Biochemist: The target is an antibiotic biosynthesis monooxygenase family protein from Mailhella, and the binder is a nanobody, numbered sequentially along its chain.

Target: MSAYAITSRMRAKQGMEEEFAELLVAYEKSCAGHPGLISHCLQRNIDDPREFLFHEIYDSKEHLIQHRAAPENKRWAPVRDAHIDERHVHTWELLNMEGPAALAWKKHD

Starting nanobody: QVQLQESGGGLVQAGGSLRLSCAASGSNFKFKLAGWYRQAPGKQREFVAISYKDIMLYAGSVKGRFTISRDNAKNTVYLQMNSLEPEDTAVYYCNVRHGKQRYWGQGTQVTVSA

Structural biologist: All structures here are predicted, and every verdict on binding is computed from them rather than measured.

Biochemist: What does Tyr58His do in the nanobody's CDR2?

Structural biologist: Predicted binding is essentially unchanged. Tyr58 only grazes the target's Lys29 and Ser30, and histidine just brushes Ser30, so this ring probably contributes little. The starting sequence remains the working design.

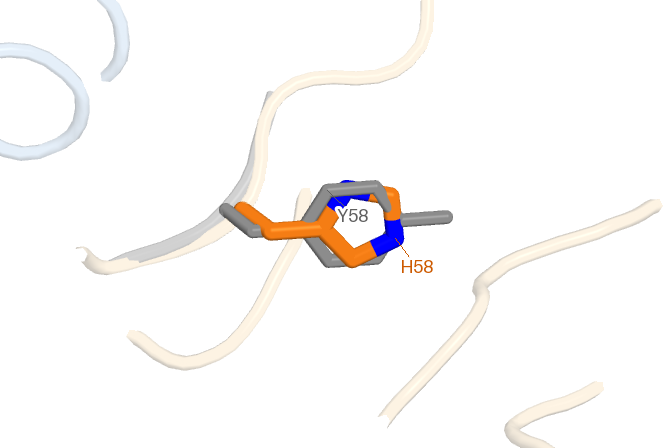
Tyr58His, with no target residue near enough to draw; close-ups show old side chains in gray, new ones in orange and target residues in blue. Dashes in these pictures mark polar contacts in a single prediction; some don't hold up in repeat predictions, and the text doesn't count them.

Biochemist: And Leu33Tyr, in CDR1?

Structural biologist: It is predicted to bind far worse. Leu33 rests against Glu22 and Leu23 on a target helix, while the tyrosine variant has no reliable placement. The ring may be too bulky for that space, and leucine stays.

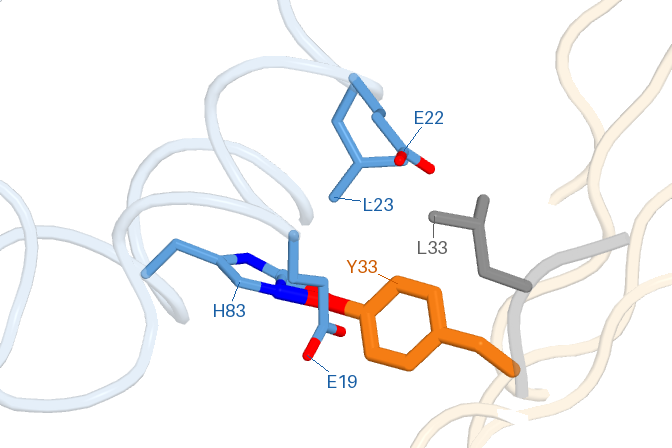
Leu33Tyr with the target's Glu19, Glu22, Leu23 and His83.

Biochemist: What about Leu33Val?

Structural biologist: Predicted binding is stronger. Valine keeps the contact with the target's Leu23 and leans on Glu19 instead of Glu22. A shorter hydrophobic side chain seems to fit more comfortably against this helix. Val33 enters the working design.

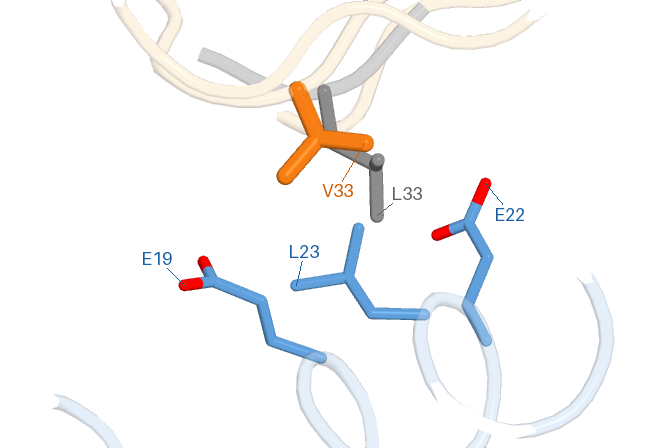
Leu33Val with the target's Glu19, Glu22 and Leu23.

Biochemist: How does Val33Ala + Arg102Leu fare?

Structural biologist: The pair is predicted to weaken binding greatly and is dropped. No dependable complex emerges. Alanine offers less surface to the target's Glu19 and Leu23, and leucine cannot form the salt bridge that Arg102, in CDR3, makes with the target's Glu22. Either loss could be responsible.

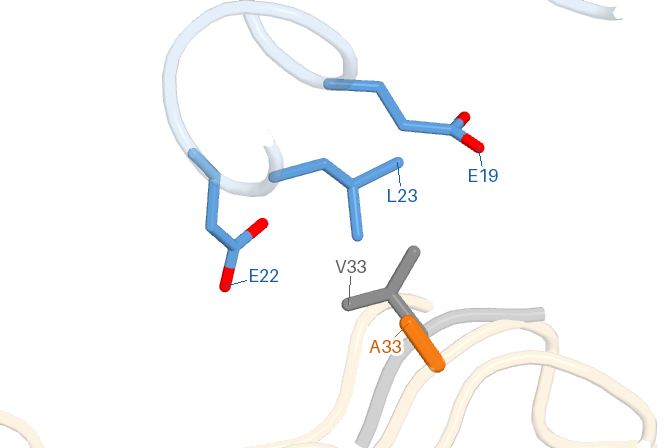
Val33Ala with the target's Glu19, Glu22 and Leu23.

Biochemist: What happens with Val33Thr + Tyr52His?

Structural biologist: Predicted binding is weaker, so the working design stands. Threonine resembles valine in shape but carries a hydroxyl; it loses the target's Leu23 and only skims Glu19 and Glu22. In CDR2, Tyr52 lies against the target's Leu23, Val79 and His83, whereas histidine misses Val79. Both mutations reduce hydrophobic contact, which may explain the decline.

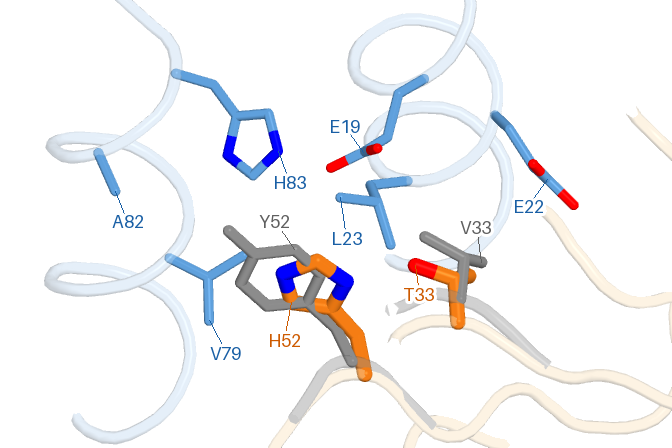
Val33Thr + Tyr52His with the target's Glu19, Glu22, Leu23, Val79 and His83.

Biochemist: And Tyr52His + Leu57Tyr?

Structural biologist: This variant is predicted to bind much worse, and its position on the target is uncertain. Leu57, also in CDR2, nestles against the target's Ala26, Tyr27 and Trp76. Tyrosine might crowd them while His52 covers less surface, but the effects cannot be separated. Neither is kept.

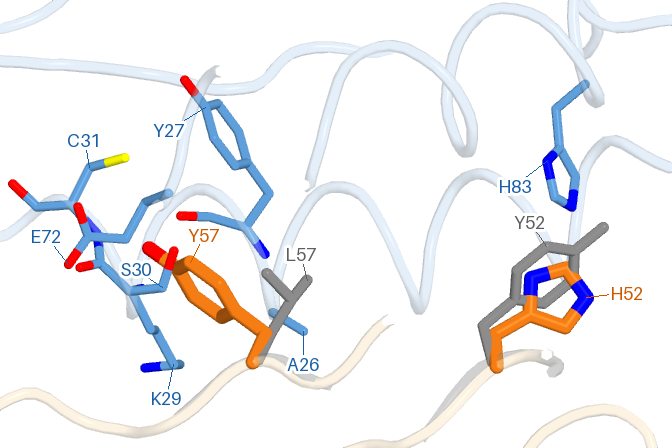
Tyr52His + Leu57Tyr, laid onto the earlier design's pose, with the target's Ala26, Tyr27, Ser30 and His83.

Biochemist: What comes of Tyr52Met + Tyr58Ser?

Structural biologist: Predicted binding is far weaker, with no trustworthy pose, so both tyrosines stay. Tyr58 hardly reaches the target's Ser30, making position 52 the likelier cause: flexible methionine may poorly replace a flat ring against the target's Leu23, Val79 and His83. This round cannot establish that.

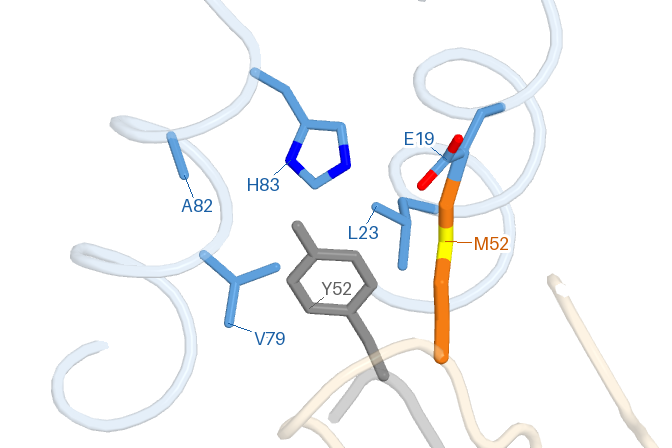
Tyr52Met with the target's Leu23, Val79 and His83.

Biochemist: How about Ile55Leu + Lys100Gly, in CDR2 and CDR3?

Structural biologist: Together they are predicted to boost binding, and both join the working design. Ile55 contacts the target's Arg75 and Val79; leucine, branching farther from the backbone, also reaches Trp76. The binder's Leu57 gains contact with the target's Ser30. Position 100 has no consistent partner before or after. Better hydrophobic packing is a plausible explanation, though glycine could also help by altering its loop.

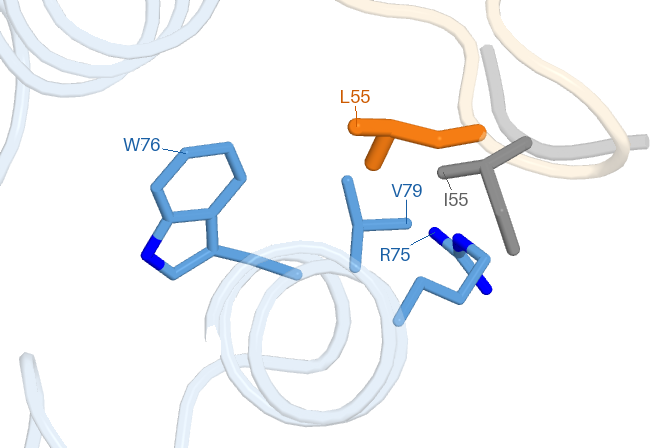
Ile55Leu with the target's Arg75, Trp76 and Val79.

Biochemist: What does Leu55Gln do?

Structural biologist: It is predicted to diminish binding sharply, and no convincing pose remains. Leucine sits against the target's Arg75, Trp76 and Val79, where a polar amide would probably shed water without finding good hydrogen-bond partners. Leu55 stays.

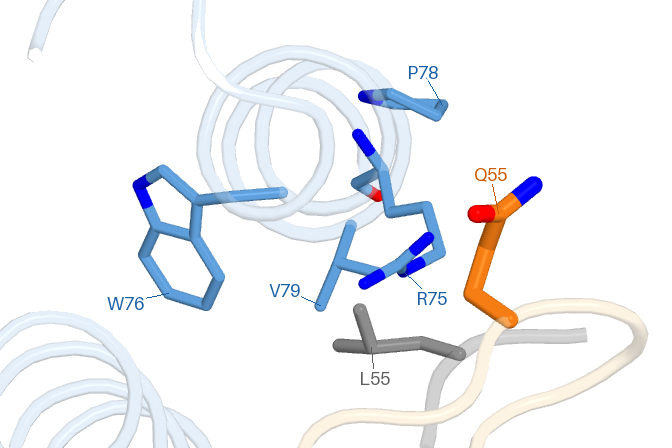
Leu55Gln with the target's Arg75, Trp76, Pro78 and Val79.

Biochemist: And Lys30Asn + Leu57Tyr?

Structural biologist: Predicted binding is much weaker, and the pair is discarded. The binder's Lys30, in CDR1, has no lasting target contact, whereas Leu57 fits against the target's Ala26, Tyr27 and Ser30. Again a Tyr57 variant cannot be placed reliably, which suggests crowding, although an effect of Asn30 remains possible.

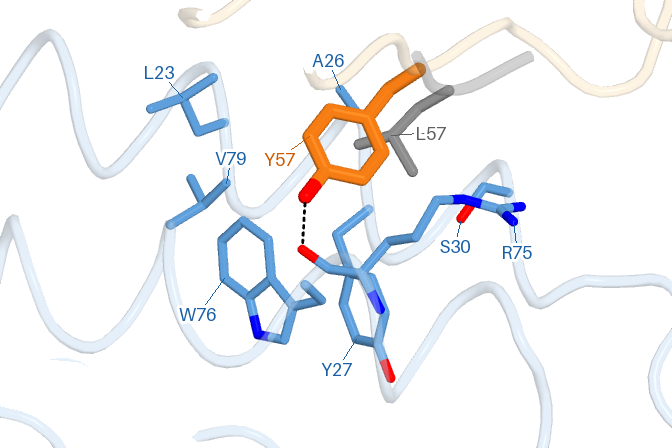
Leu57Tyr with the target's Ala26, Tyr27, Ser30 and Trp76.

Biochemist: What is the outcome for Leu57Met + Arg102Asn?

Structural biologist: It is predicted to bind far worse, so neither mutation carries forward. Methionine retains the target's Ala26 and Tyr27 and exchanges Ser30 for Trp76. Asn102 hydrogen-bonds to the target's Glu22, but the salt bridge is gone. Elsewhere, the binder's Ile50 loses Glu22, Arg97 gains packing against it, and Tyr52 gains a hydrogen bond to the target's Glu19. The lost charge pairing may outweigh those gains, though methionine could share the blame.

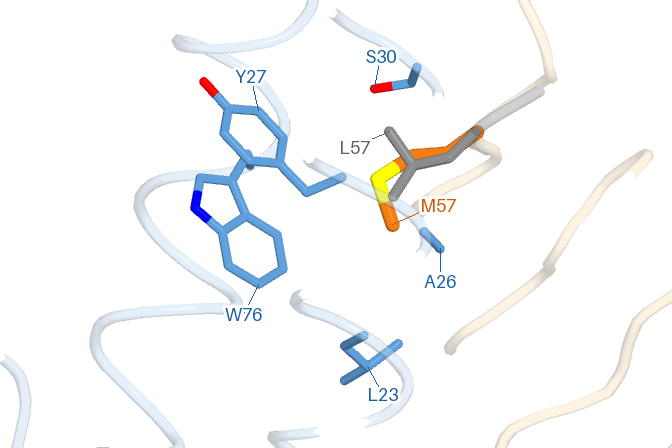
Leu57Met with the target's Ala26, Tyr27, Ser30 and Trp76.

Biochemist: How does Leu55Tyr compare?

Structural biologist: Predicted binding is greatly weakened, and leucine is retained. Tyrosine touches the same target residues, Arg75, Trp76 and Val79, so the contacts alone do not explain this. Perhaps a broad, rigid ring fits less well than an aliphatic chain.

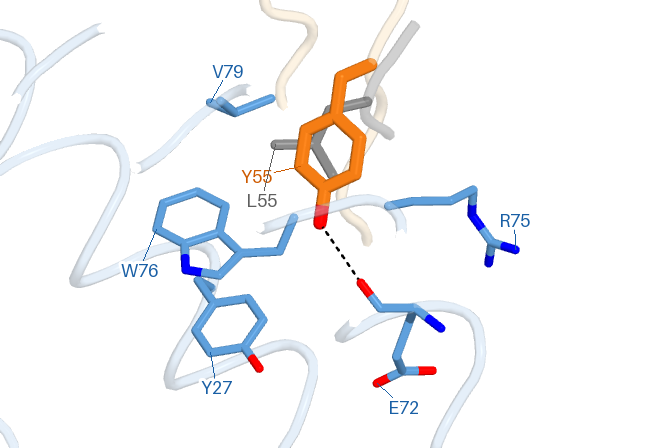
Leu55Tyr with the target's Tyr27, Glu72, Arg75, Trp76 and Val79.

Biochemist: What about Ile50Pro, in CDR2?

Structural biologist: That is predicted to weaken binding severely, leaving no credible pose. Ile50 presses against the target's Glu22 and Ala26. Proline has less reach, restricts the backbone and lacks an amide hydrogen, so it may distort CDR2 as well. Isoleucine stays.

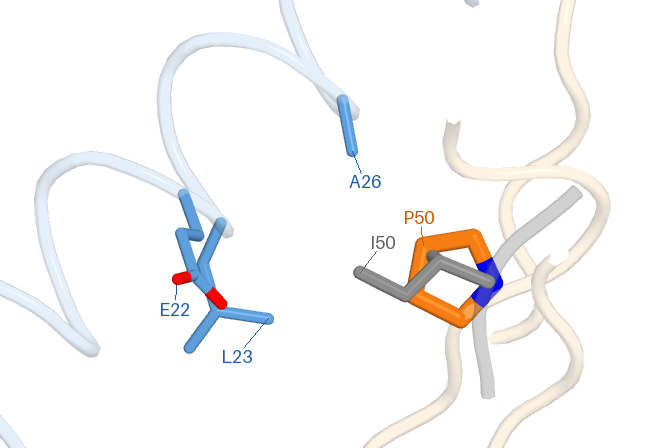
Ile50Pro with the target's Glu22, Leu23 and Ala26.

Biochemist: And Tyr52His + Leu55Val?

Structural biologist: The combination is predicted to bind much worse and is set aside. Its binding mode is unresolved. Tyr52 and Leu55 both contact the target's Val79, and shrinking them together may leave that hydrophobic patch poorly covered.

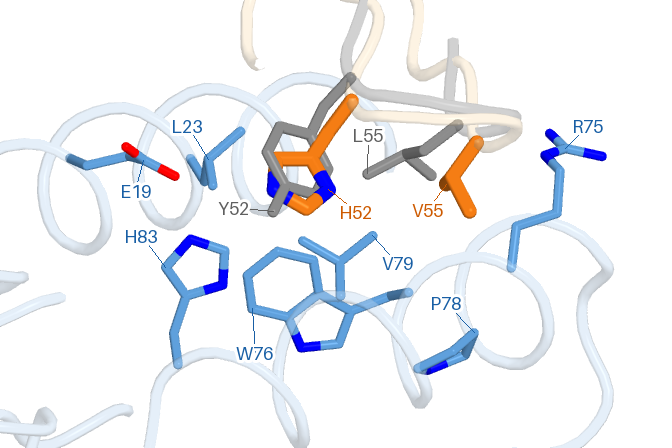
Tyr52His + Leu55Val with the target's Leu23, Arg75, Trp76, Val79 and His83.

Biochemist: What happens with Tyr52Ser + Arg97Lys?

Structural biologist: Predicted binding is far weaker, with no settled pose, and neither is adopted. Serine removes the ring facing the target's Leu23, Val79 and His83. Arg97, in CDR3, lies along the target's Glu18 and Glu19 and forms a salt bridge with Glu22. Lysine preserves the charge but not the shape, so either mutation could matter.

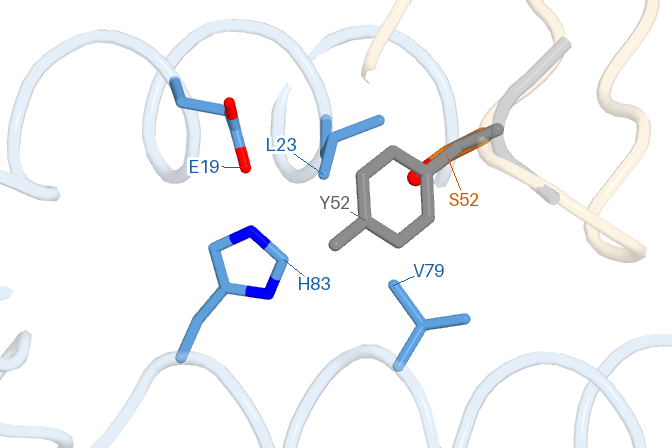
Tyr52Ser, laid onto the earlier design's pose, with the target's Glu19, Leu23, Val79 and His83.

Biochemist: How does Leu55Pro + Leu57Tyr fare?

Structural biologist: It is predicted to diminish binding greatly, and both leucines remain. The variant cannot be positioned with confidence. Proline may bend CDR2 away from the target's Arg75, Trp76 and Val79, while tyrosine again adds bulk near Ala26, Tyr27 and Ser30.

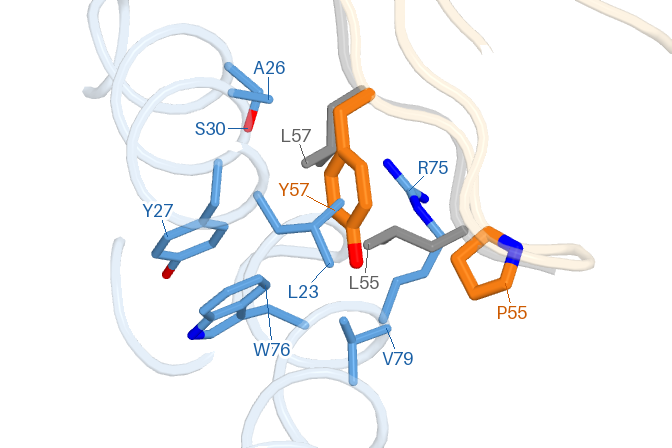
Leu55Pro + Leu57Tyr with the target's Ala26, Tyr27, Ser30, Arg75, Trp76 and Val79.

Biochemist: What about Lys32Arg + Arg102Lys?

Structural biologist: These are predicted to strengthen binding, and the working design takes both. In CDR1, Arg32 preserves lysine's salt bridge with the target's Glu19 and adds packing against it. Lys102 keeps the salt bridge with the target's Glu22 but packs less than arginine did. Arg32's broad guanidinium group may supply the gain, although neither mutation appears alone.

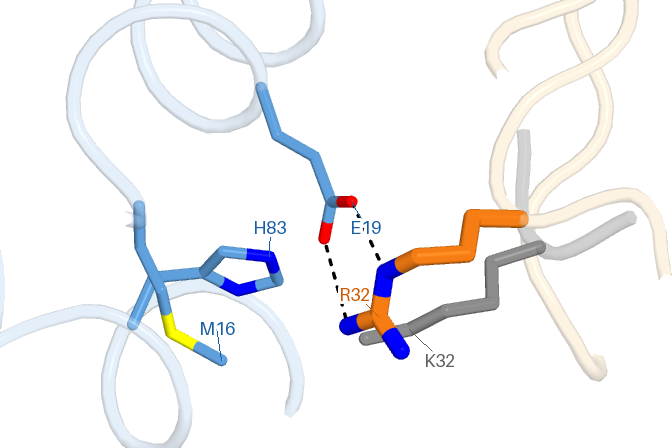
Lys32Arg with the target's Met16, Glu19 and His83.

Biochemist: And Leu55Met?

Structural biologist: Predicted binding is about the same, so Leu55 stays. Methionine meets the same target trio of Arg75, Trp76 and Val79, while the binder's Leu57 trades the target's Ala26 for Glu72. Another slender hydrophobic chain of similar size apparently serves here.

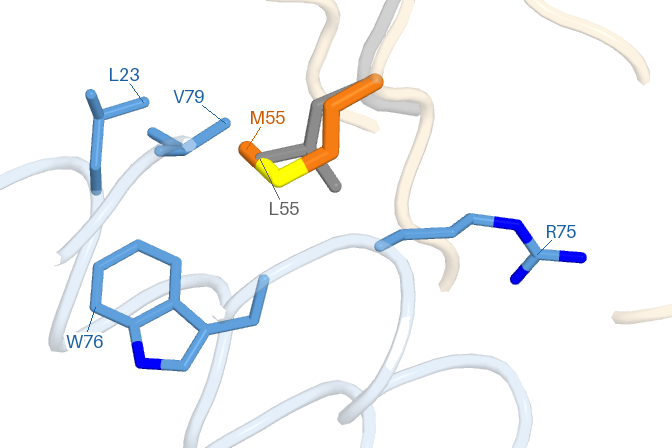
Leu55Met with the target's Leu23, Arg75, Trp76 and Val79.

Biochemist: What does Tyr52Phe + Leu57Thr do?

Structural biologist: It is predicted to bind far worse and is not kept. Phenylalanine retains the target's Leu23, Val79 and His83, but the shorter, more polar threonine reaches only Ala26, losing Tyr27 and Ser30. That points toward position 57, without excluding a role for Tyr52's hydroxyl.

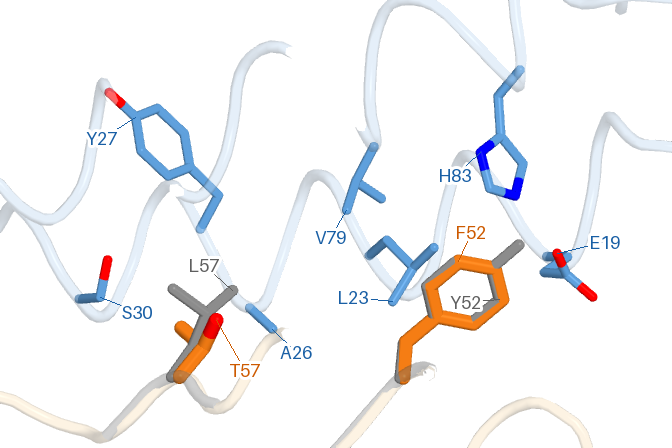
Tyr52Phe + Leu57Thr with the target's Leu23, Ala26, Tyr27, Ser30, Val79 and His83.

Biochemist: Which design comes out best overall?

Structural biologist: The one carrying Lys32Arg + Leu33Val + Ile55Leu + Lys100Gly + Arg102Lys. Its predicted binding is much stronger than the starting nanobody's, with moderate confidence in the modelled interface.

Final nanobody: QVQLQESGGGLVQAGGSLRLSCAASGSNFKFRVAGWYRQAPGKQREFVAISYKDLMLYAGSVKGRFTISRDNAKNTVYLQMNSLEPEDTAVYYCNVRHGGQKYWGQGTQVTVSA

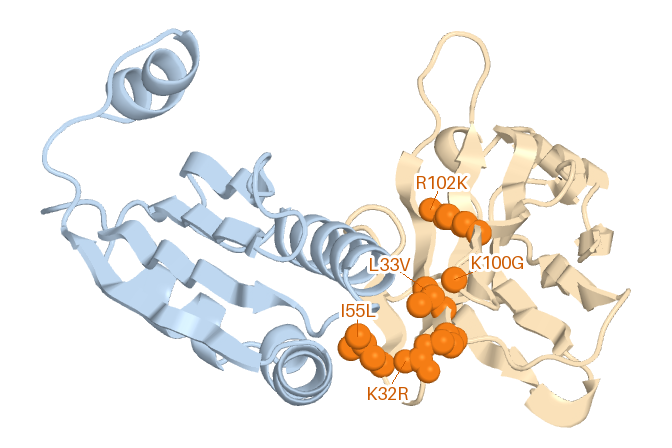
The final complex, with the target in pale blue, the binder in pale orange and side chains differing from the start as orange spheres.

Biochemist: So what does this target want from a binder?

Structural biologist: The predictions favor closely fitted hydrophobic side chains against its helices, flanked by positive charges. On the binder, that means compact valine at 33 against the target's Leu23, isoleucine at 50 by Ala26, and tyrosine at 52 across Leu23, Val79 and His83. Leucine or methionine suits 55, facing Arg75, Trp76 and Val79, and leucine suits 57, facing Ala26, Tyr27 and Ser30.

The binder's Arg32, Arg97 and Lys102 complement the target's acidic Glu19 and Glu22. Two framework residues contribute too, though neither is varied: Phe47 rests on the target's Ala26 and Lys29, and Lys63 pairs with Glu72 and hydrogen-bonds to the Ser30 backbone.

The predictions disfavor tyrosine at binder positions 33 and 55, glutamine at 55 and proline at 50. On the less certain evidence of paired mutations, they also argue against replacing Tyr52 or Leu57, shrinking Val33 or making it polar, and removing the positive charge at 102.